A phenylalanine on a helix, with an arginine one turn away, marks this site on the target, a HigA family addiction module antidote protein from Chryseobacterium. The binder is a nanobody. All structures and binding effects here come from computation, and none is measured.

Target sequence: MKPLVRAIKHNTHPGEILLNQIVKANNLTVDKAAKHLGITRPTLSNIVNGKSAITPIMAIRISKVFGGNPAFWIRLQSAFDLRKAEQEFEEEHIELNKFEYA

Starting nanobody: QLQLVESGGGLVQAGGSLRLSCTASGFTGTMGWFRQGPGKEREFVASINWDGDSTYYADSVKGRFTISRDNAKNTLYLQMNSLKSEDTAVYYCATSLIETEFPEEEDEYAYWGKGTRVTVSS

Backbone model:
Amino acid sequence: MKPLVRAIKHNTHPGEILLNQIVKANNLTVDKAAKHLGITRPTLSNIVNGKSAITPIMAIRISKVFGGNPAFWIRLQSAFDLRKAEQEFEEEHIELNKFEYA
Amino acid sequence: QLQLVESGGGLVQAGGSLRLSCTASGFTGTMGWFRQGPGKEREFVASINWDGDSTYYADSVKGRFTISRDNAKNTLYLQMNSLKSEDTAVYYCATSLIETEFPEEEDEYAYWGKGTRVTVSS
Repeated sequence: MKPLVRAIKHNTHPGEILLNQIVKANNLTVDKAAKHLGITRPTLSNIVNGKSAITPIMAIRISKVFGGNPAFWIRLQSAFDLRKAEQEFEEEHIELNKFEYA
Repeated sequence: QLQLVESGGGLVQAGGSLRLSCTASGFTGTMGWFRQGPGKEREFVASINWDGDSTYYADSVKGRFTISRDNAKNTLYLQMNSLKSEDTAVYYCATSLIETEFPEEEDEYAYWGKGTRVTVSS
């Protein structure tokens, strides 16, 4: 299975990475993966469908159950959030001035 | 649980060569080599994307080291030539779960091996 690309112009939600590269890659349903993670199916479904963030505590759960470094998930989520915020900020046309340091 | 197992480390004379291998037990994306020398922080060495057509090297190893991968064997390689004493380090294999545009950043990598020791004597 070819890995997903995180490109600047294509803001892939970390939940999609979790679904494809962990849940499906281990032949799990969302229901079974949620049980392994100690969360409800609706909670995991919201994450993998891009409706909810991977929080730091969720990154820890993922790493304890499926291994790996929780910092990876935190970085993916932070990059997604920043990119989304940059797009929204540009659309609002807010003018800000640099602070002049002494 | 995905595991990365490095091999091929050892003792080698300056000017010599070594080939490191890393076998993954599961899904891999962009893969990379990092190293940690005595008393130093871990640093990026080289990376390669899934298709093998995009490679990056740290300036200190460019021209001497070649990264490659064999996806049929789920194995990453590092050919190290013209070795110097400053190449002495524990070498770590790492994999992302994605294709990353920032392969030099440690936080882009989800899984890490235990490392293999390379000692270059003068």

Numbering runs sequentially along each chain, without an antibody scheme. At the start, binder Leu97 and Ala110 lie against that phenylalanine, Phe72, and binder Glu108 pairs with the arginine, Arg75. Every swap is in the nanobody, and each mutant is made from and compared with the running best.

Q: Gly29 grazes target Pro3, while Leu97 rests against target Gln21, Ile22, Phe72 and Trp73. Do Gly29Ser and Leu97Gly make the binder less sticky?

A: Yes, far less by prediction, and the start remains the running best. No reliable pose emerges. Stripping the side chain from a largely hydrophobic patch is the likelier cause, though neither swap is tested alone.

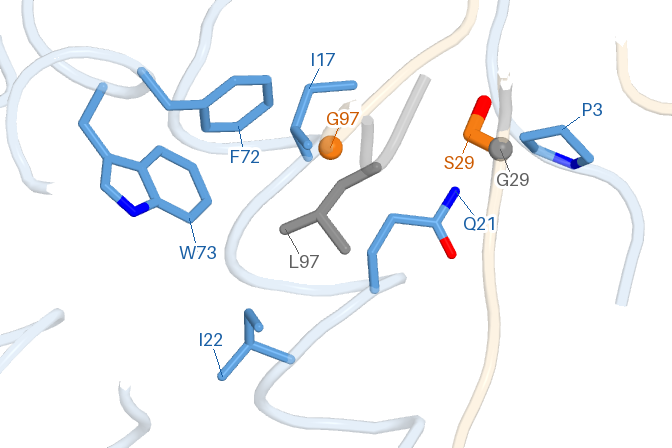
Leu97Gly and Gly29Ser are laid onto the earlier pose, with old side chains gray, new ones orange, and target residues including Pro3, Ile22 and Phe72 blue. Dashes in these pictures mark polar contacts in a single prediction; only those that persist from model to model count as bonds in the text.

Q: Glu101 skims target Arg6, Ala7 and Ile8. Tyr111 touches target Gly67 and Gly68 and hydrogen-bonds to the Phe66 backbone. With Glu101Gly and Tyr111Phe, would binding suffer?

A: Yes, predicted binding suffers. Phe111 adds target Ile22 but lacks the hydroxyl for the hydrogen bond. The pose shifts, and binder Phe27 leaves the target's N-terminus. Either swap could be responsible.

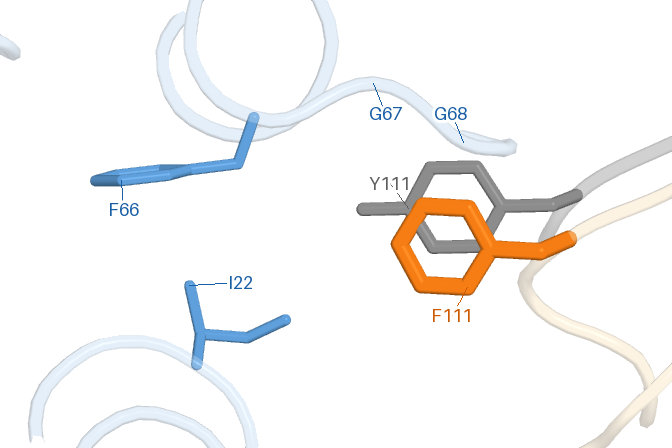
Tyr111Phe is shown with target Ile22, Phe66, Gly67 and Gly68.

Q: Ser96 just reaches target Phe72, while Ala110 lies against that ring and shares a backbone hydrogen bond with target Asn69. Are Ser96Asp and Ala110Lys an upgrade?

A: No, they are a large predicted downgrade, with no dependable pose. Both put a charge beside an aromatic surface, where shedding water is probably costly.

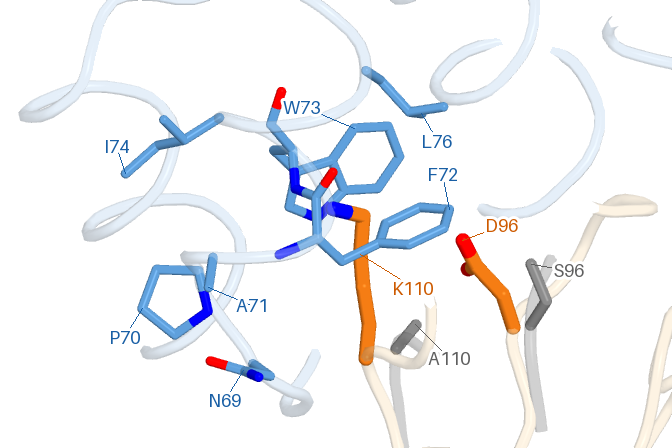
Ala110Lys and Ser96Asp are overlaid on the earlier pose near target Asn69, Phe72 and Trp73.

Q: Ile98 contacts target Arg6 and Ile17, Phe102 brushes target Arg6 and Arg75, and Tyr111 holds the target's Phe66 to Gly68 stretch. What is the verdict on Ile98Arg, Phe102Asp and Tyr111Thr: tighter, looser or the same?

A: Far looser, as modelled, and the binder cannot be placed with confidence. Arg98 may repel target Arg6, and threonine may be too short to replace tyrosine.

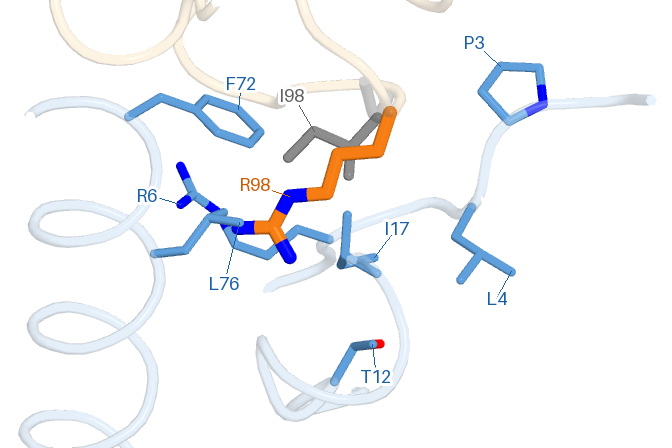
Ile98Arg is overlaid on the earlier pose near target Arg6, Ile17 and Phe72.

Q: Glu101 sits at the edge of target Arg6 to Ile8, and Glu108 forms salt bridges with target Arg6 and Arg75. Is binding lower or higher after Glu101Trp and Glu108Val?

A: Predicted binding is lower. Trp101 meets target Ala7 and hydrogen-bonds to the Arg6 backbone. Val108 still touches target Arg75, which now pairs with binder Glu105. These gains apparently fail to repay the lost salt bridges.

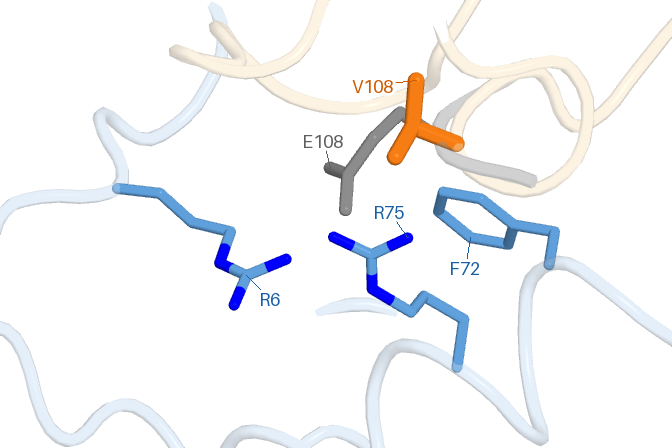
Glu108Val is shown with target Arg6, Phe72 and Arg75.

Q: Trp50 leans on target Lys2 and Pro3, and Ala110 adjoins target Asn69 and Phe72. Do Trp50Met and Ala110Thr help or harm?

A: They harm predicted binding greatly, leaving no trustworthy pose. Losing the broad tryptophan ring or putting a hydroxyl beside target Phe72 could each contribute.

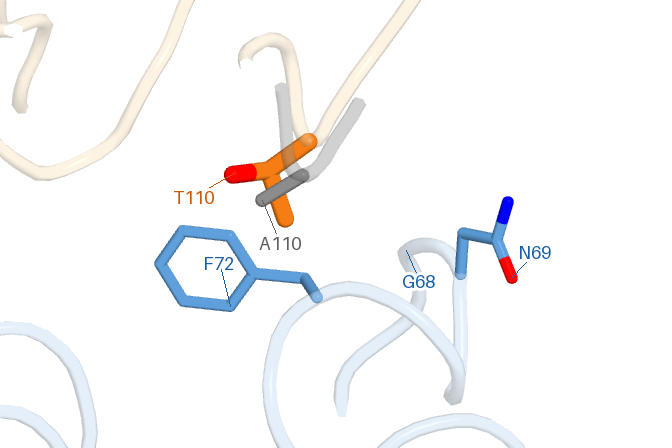
Ala110Thr is shown with target Gly68, Asn69 and Phe72.

Q: Glu108 pairs with target Arg6 and Arg75, and Ala110 offers target Phe72 only a methyl side chain. Do Glu108Trp and Ala110Ile make the binder less sticky?

A: No, it is predicted to be stickier, and this mutant becomes the running best. Trp108 spreads over target Phe72, Arg75 and Leu76. Ile110 covers target Gly68, Phe72 and Trp73 and keeps the Asn69 backbone bond. Binder Glu105 takes over pairing with target Arg75, while binder Phe27 leaves the target's N-terminus. Wider hydrophobic coverage probably outweighs the lost charge, though the swaps share the credit.

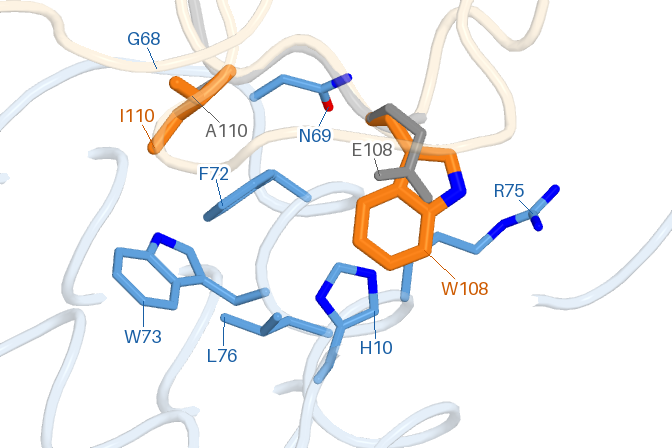
Glu108Trp and Ala110Ile are shown with target Phe72, Trp73, Arg75 and Leu76.

Q: Neither Thr100 nor Glu104 keeps a lasting contact with the target. With Thr100Leu and Glu104Tyr, would binding suffer?

A: No, computed binding improves, and both swaps join the running best. Neither new side chain settles on the target. Binder Phe27 gains a contact with target Gln21, but the contacts do not really explain the improvement.

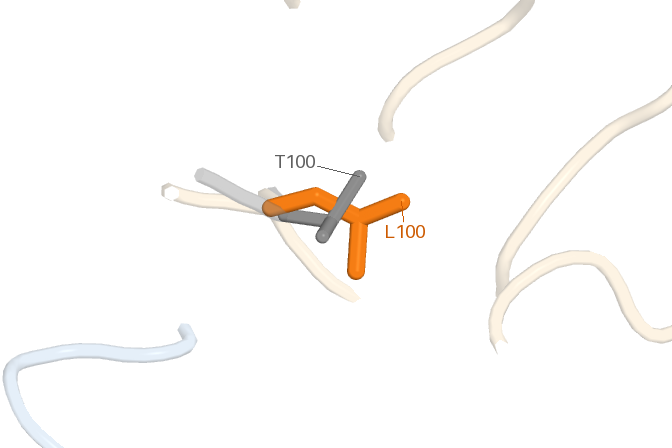
Thr100Leu is shown with no target residue near enough to draw.

Q: Leu97 now nestles among target Ile17, Gln21, Ile22, Phe72 and Trp73, while Pro103 has no regular partner. Are Leu97Phe and Pro103Ala an upgrade?

A: No, they are a predicted downgrade. Phe97 keeps those neighbours except Trp73, the pose shifts, and binder Phe27 loses target Gln21. The bigger ring may move the loop, or removing proline may loosen it.

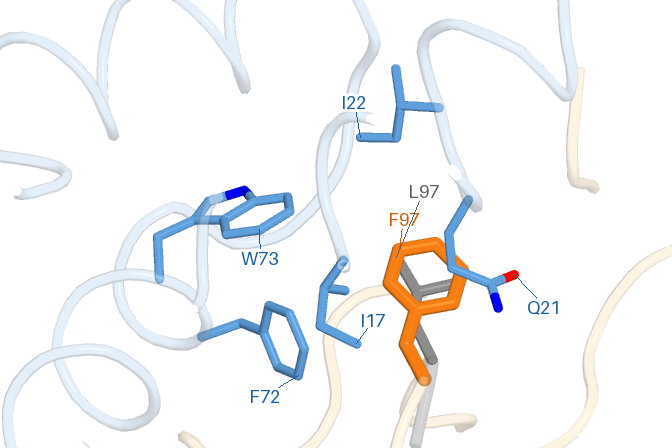
Leu97Phe is shown with target Ile17, Gln21, Ile22, Phe72 and Trp73.

Q: Trp50 touches target Met1. Asp107 lies against target Ala71, forms a salt bridge with Arg75 and shares a backbone hydrogen bond with Phe72. Do Trp50Leu and Asp107Trp give tighter, looser or the same binding?

A: Much looser, by prediction. Leu50 finds no lasting contact, and Trp107 merely rests on target Arg75. The pose shifts, and binder Leu97 loses target Ile17 and Phe72. Losing the aspartate's polar anchoring is a plausible cause.

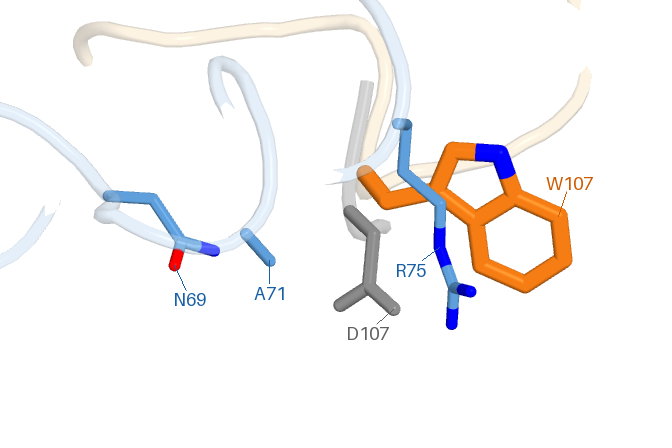
Asp107Trp is shown with target Asn69, Ala71 and Arg75.

Q: Ile98 contacts target Ala7 and Ile17, and Glu105 pairs with target Arg75. Is binding lower or higher after Ile98Val and Glu105Arg?

A: Modelled binding is lower. Val98 still finds hydrophobic company in target Ile17, Phe72 and Leu76. Arg105 puts a positive charge near target Arg75, so attraction turned to repulsion is the likelier explanation.

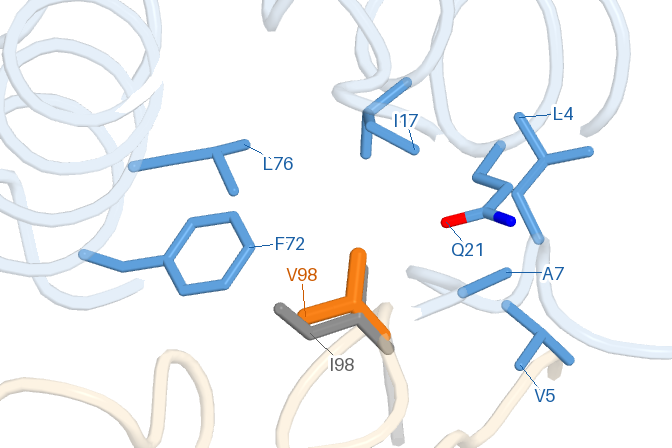
Ile98Val is shown with target Ala7, Ile17, Phe72 and Leu76.

Q: Asp107 engages target Ala71, Phe72 and Arg75, and Trp108 covers target Phe72, Arg75, Leu76 and Ala79. Do Asp107Phe and Trp108Phe help or harm?

A: They do great harm to predicted binding, and no credible pose remains. Removing a salt bridge while shrinking the adjacent ring probably weakens the hold on this helix.

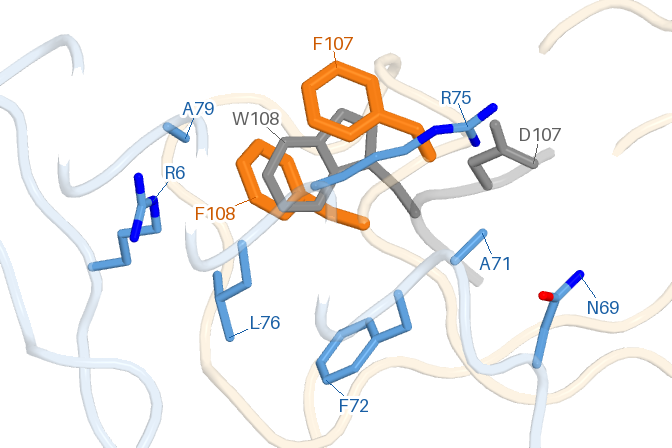
Trp108Phe and Asp107Phe are shown with target Ala71, Phe72, Arg75, Leu76 and Ala79.

Q: Asp51 now has no consistent partner, Asp107 bonds to target Phe72 and Arg75, and Tyr109 grazes target Asn69. Do Asp51Leu, Asp107Tyr and Tyr109Phe make the binder less sticky?

A: Yes, it is expected to be far less sticky. Tyr107 touches target Arg75 and makes a backbone hydrogen bond to it, but offers no countercharge. In the shifted pose, binder Glu105 loses its salt bridge and binder Ile110 its backbone bond. Suspicion again falls on removing Asp107.

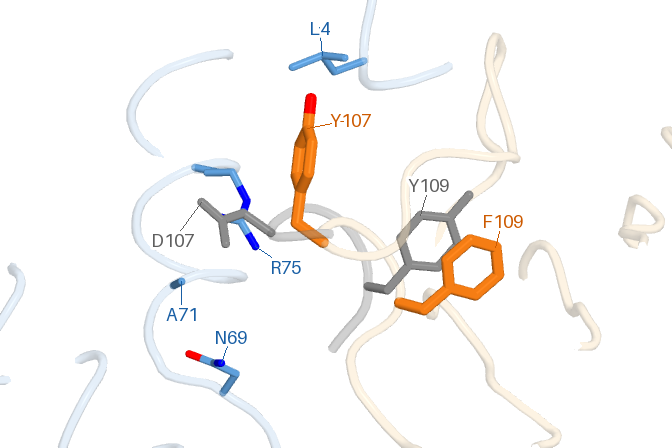
Asp107Tyr and Tyr109Phe are shown with target Asn69, Ala71 and Arg75.

Q: Tyr109 brushes target Asn69, and Tyr111 lies over target Gly67 and Gly68. With Tyr109His and Tyr111Phe, would binding suffer?

A: Yes, it is predicted to suffer. His109 stays marginal, while Phe111 keeps the glycines and adds target Ile22. These contacts leave the drop unexplained, although the earlier Tyr111Phe mutant also falls short, hinting that the hydroxyl matters.

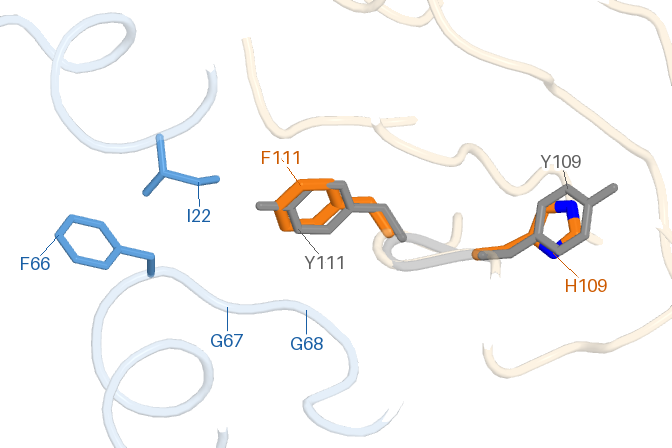
Tyr111Phe and Tyr109His are shown with target Ile22, Phe66, Gly67 and Gly68.

Q: Gly29 makes no lasting contact, Leu97 occupies the patch around target Ile22 and Phe72, and Glu99 skims target Ala7. Are Gly29Ser, Leu97Phe and Glu99Asp an upgrade?

A: Yes, they are a predicted upgrade and enter the running best. Ser29 hydrogen-bonds to the target's Arg6 backbone, Asp99 settles against target Ala7, and Phe97 meets target Ile17, Gln21, Ile22 and Phe72. Binder Tyr109 and Tyr111 gain hydrogen bonds to target Asn69 and Phe66, respectively. These bonds may explain the gain. Gly29Ser and Leu97Phe also occur in losing mutants, so the accompanying swaps seem to matter.

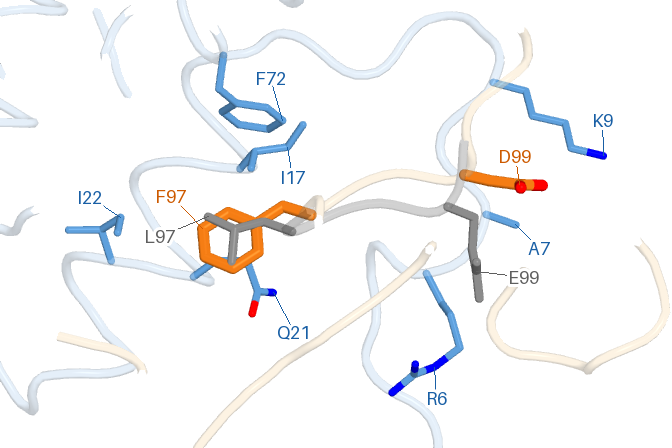
Leu97Phe and Glu99Asp are shown with target Ala7, Ile17, Gln21, Ile22 and Phe72.

Q: Phe27 contacts target Arg6 and Gln21, Trp50 also meets that arginine, and Tyr111 holds target Phe66 to Gly68. What is the verdict on Phe27Ile, Trp50Leu and Tyr111Arg?

A: Predicted binding is far looser. Ile27 and Leu50 make little or no contact. Arg111 hydrogen-bonds to the target's Phe66 and Gly67 backbone but no longer lies snugly over the glycines, and binder Asp107 and Ile110 lose their backbone bonds. The aromatic rings probably supply surfaces their replacements cannot.

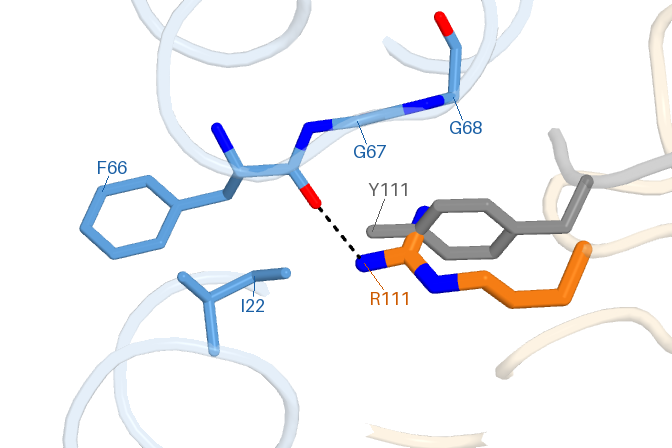
Tyr111Arg is shown with target Ile22, Phe66, Gly67 and Gly68.

Q: Ser96 just reaches target Phe72, and Ile98 now sits against target Ile8 and Leu76. Is binding lower or higher after Ser96Leu and Ile98Leu?

A: Computed binding is much lower, with no reliable pose. Leu96 may crowd the loop, or the different branching of Leu98 may fit poorly.

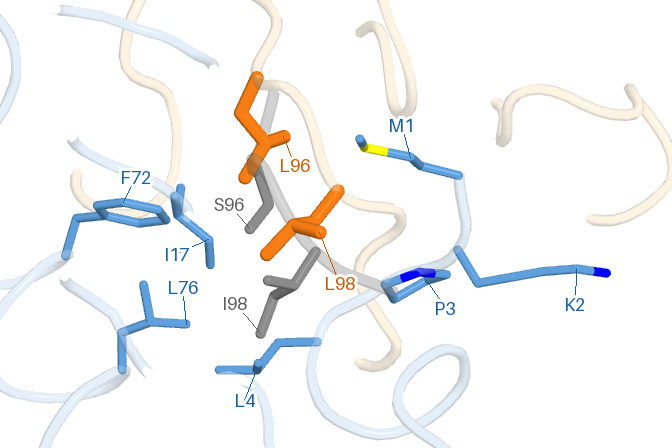
Ile98Leu and Ser96Leu are shown with target Ile17, Phe72 and Leu76.

Q: Asp107 engages target Ala71, Phe72 and Arg75, and the Tyr109 backbone hydrogen-bonds to target Asn69. Do Asp107Val and Tyr109Ser help or harm?

A: They harm predicted binding severely, and the binder finds no convincing placement. Valine cannot form the salt bridge, and the missing tyrosine ring may leave the loop less supported.

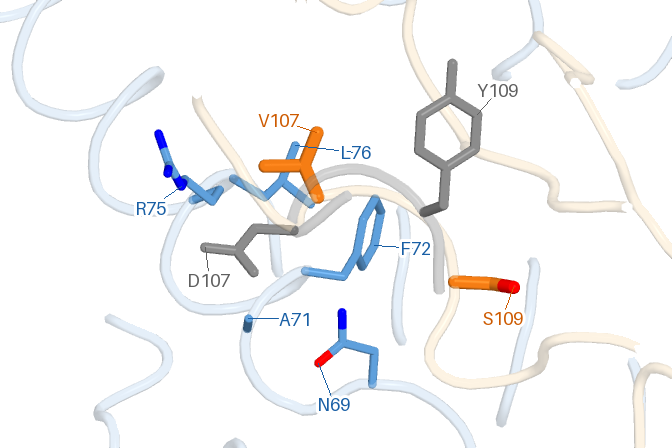
Asp107Val and Tyr109Ser are overlaid on the earlier pose near target Asn69, Ala71, Phe72 and Arg75.

The best design overall carries Gly29Ser, Leu97Phe, Glu99Asp, Thr100Leu, Glu104Tyr, Glu108Trp and Ala110Ile. It is predicted to bind far better than the start, with a confidently modelled interface.

Final nanobody: QLQLVESGGGLVQAGGSLRLSCTASGFTSTMGWFRQGPGKEREFVASINWDGDSTYYADSVKGRFTISRDNAKNTLYLQMNSLKSEDTAVYYCATSFIDLEFPYEEDWYIYWGKGTRVTVSS

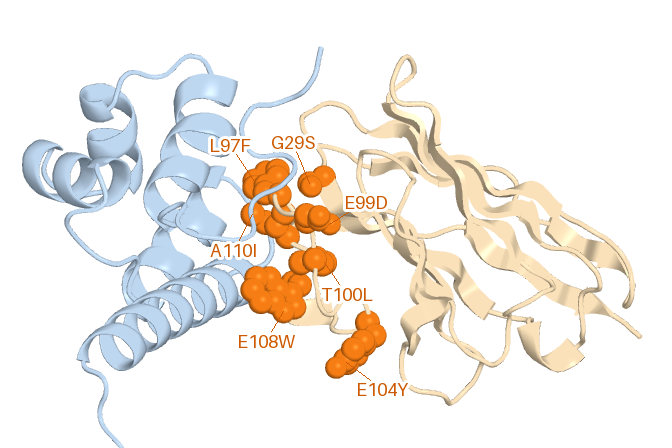
The final complex shows the target in pale blue and the binder in pale orange, with side chains that differ from the start as orange spheres.

Q: What does this target want from a binder?

A: The predictions favor hydrophobic coverage around target Phe72: leucine or phenylalanine at binder position 97, isoleucine at 98 and 110, and tryptophan at 108, reaching along the helix to target Leu76 and Ala79. They also favor binder Asp107 and Glu105 as countercharges to target Arg75.

At the edges, they favor binder Tyr111 over the target's glycine loop, with the backbones of binder 109 and 110 bonded to target Asn69. Binder Phe27, Ser29 and Trp50 gather around target Arg6.

They argue against replacing binder Asp107, since every such mutant fares far worse. They also disfavor glycine at binder position 97, positive charge at 98 or 105, charge or bulk at 96, polar side chains at 110, and giving up Trp50 or Tyr111. Every mutant combines swaps, so each of these preferences remains an inference.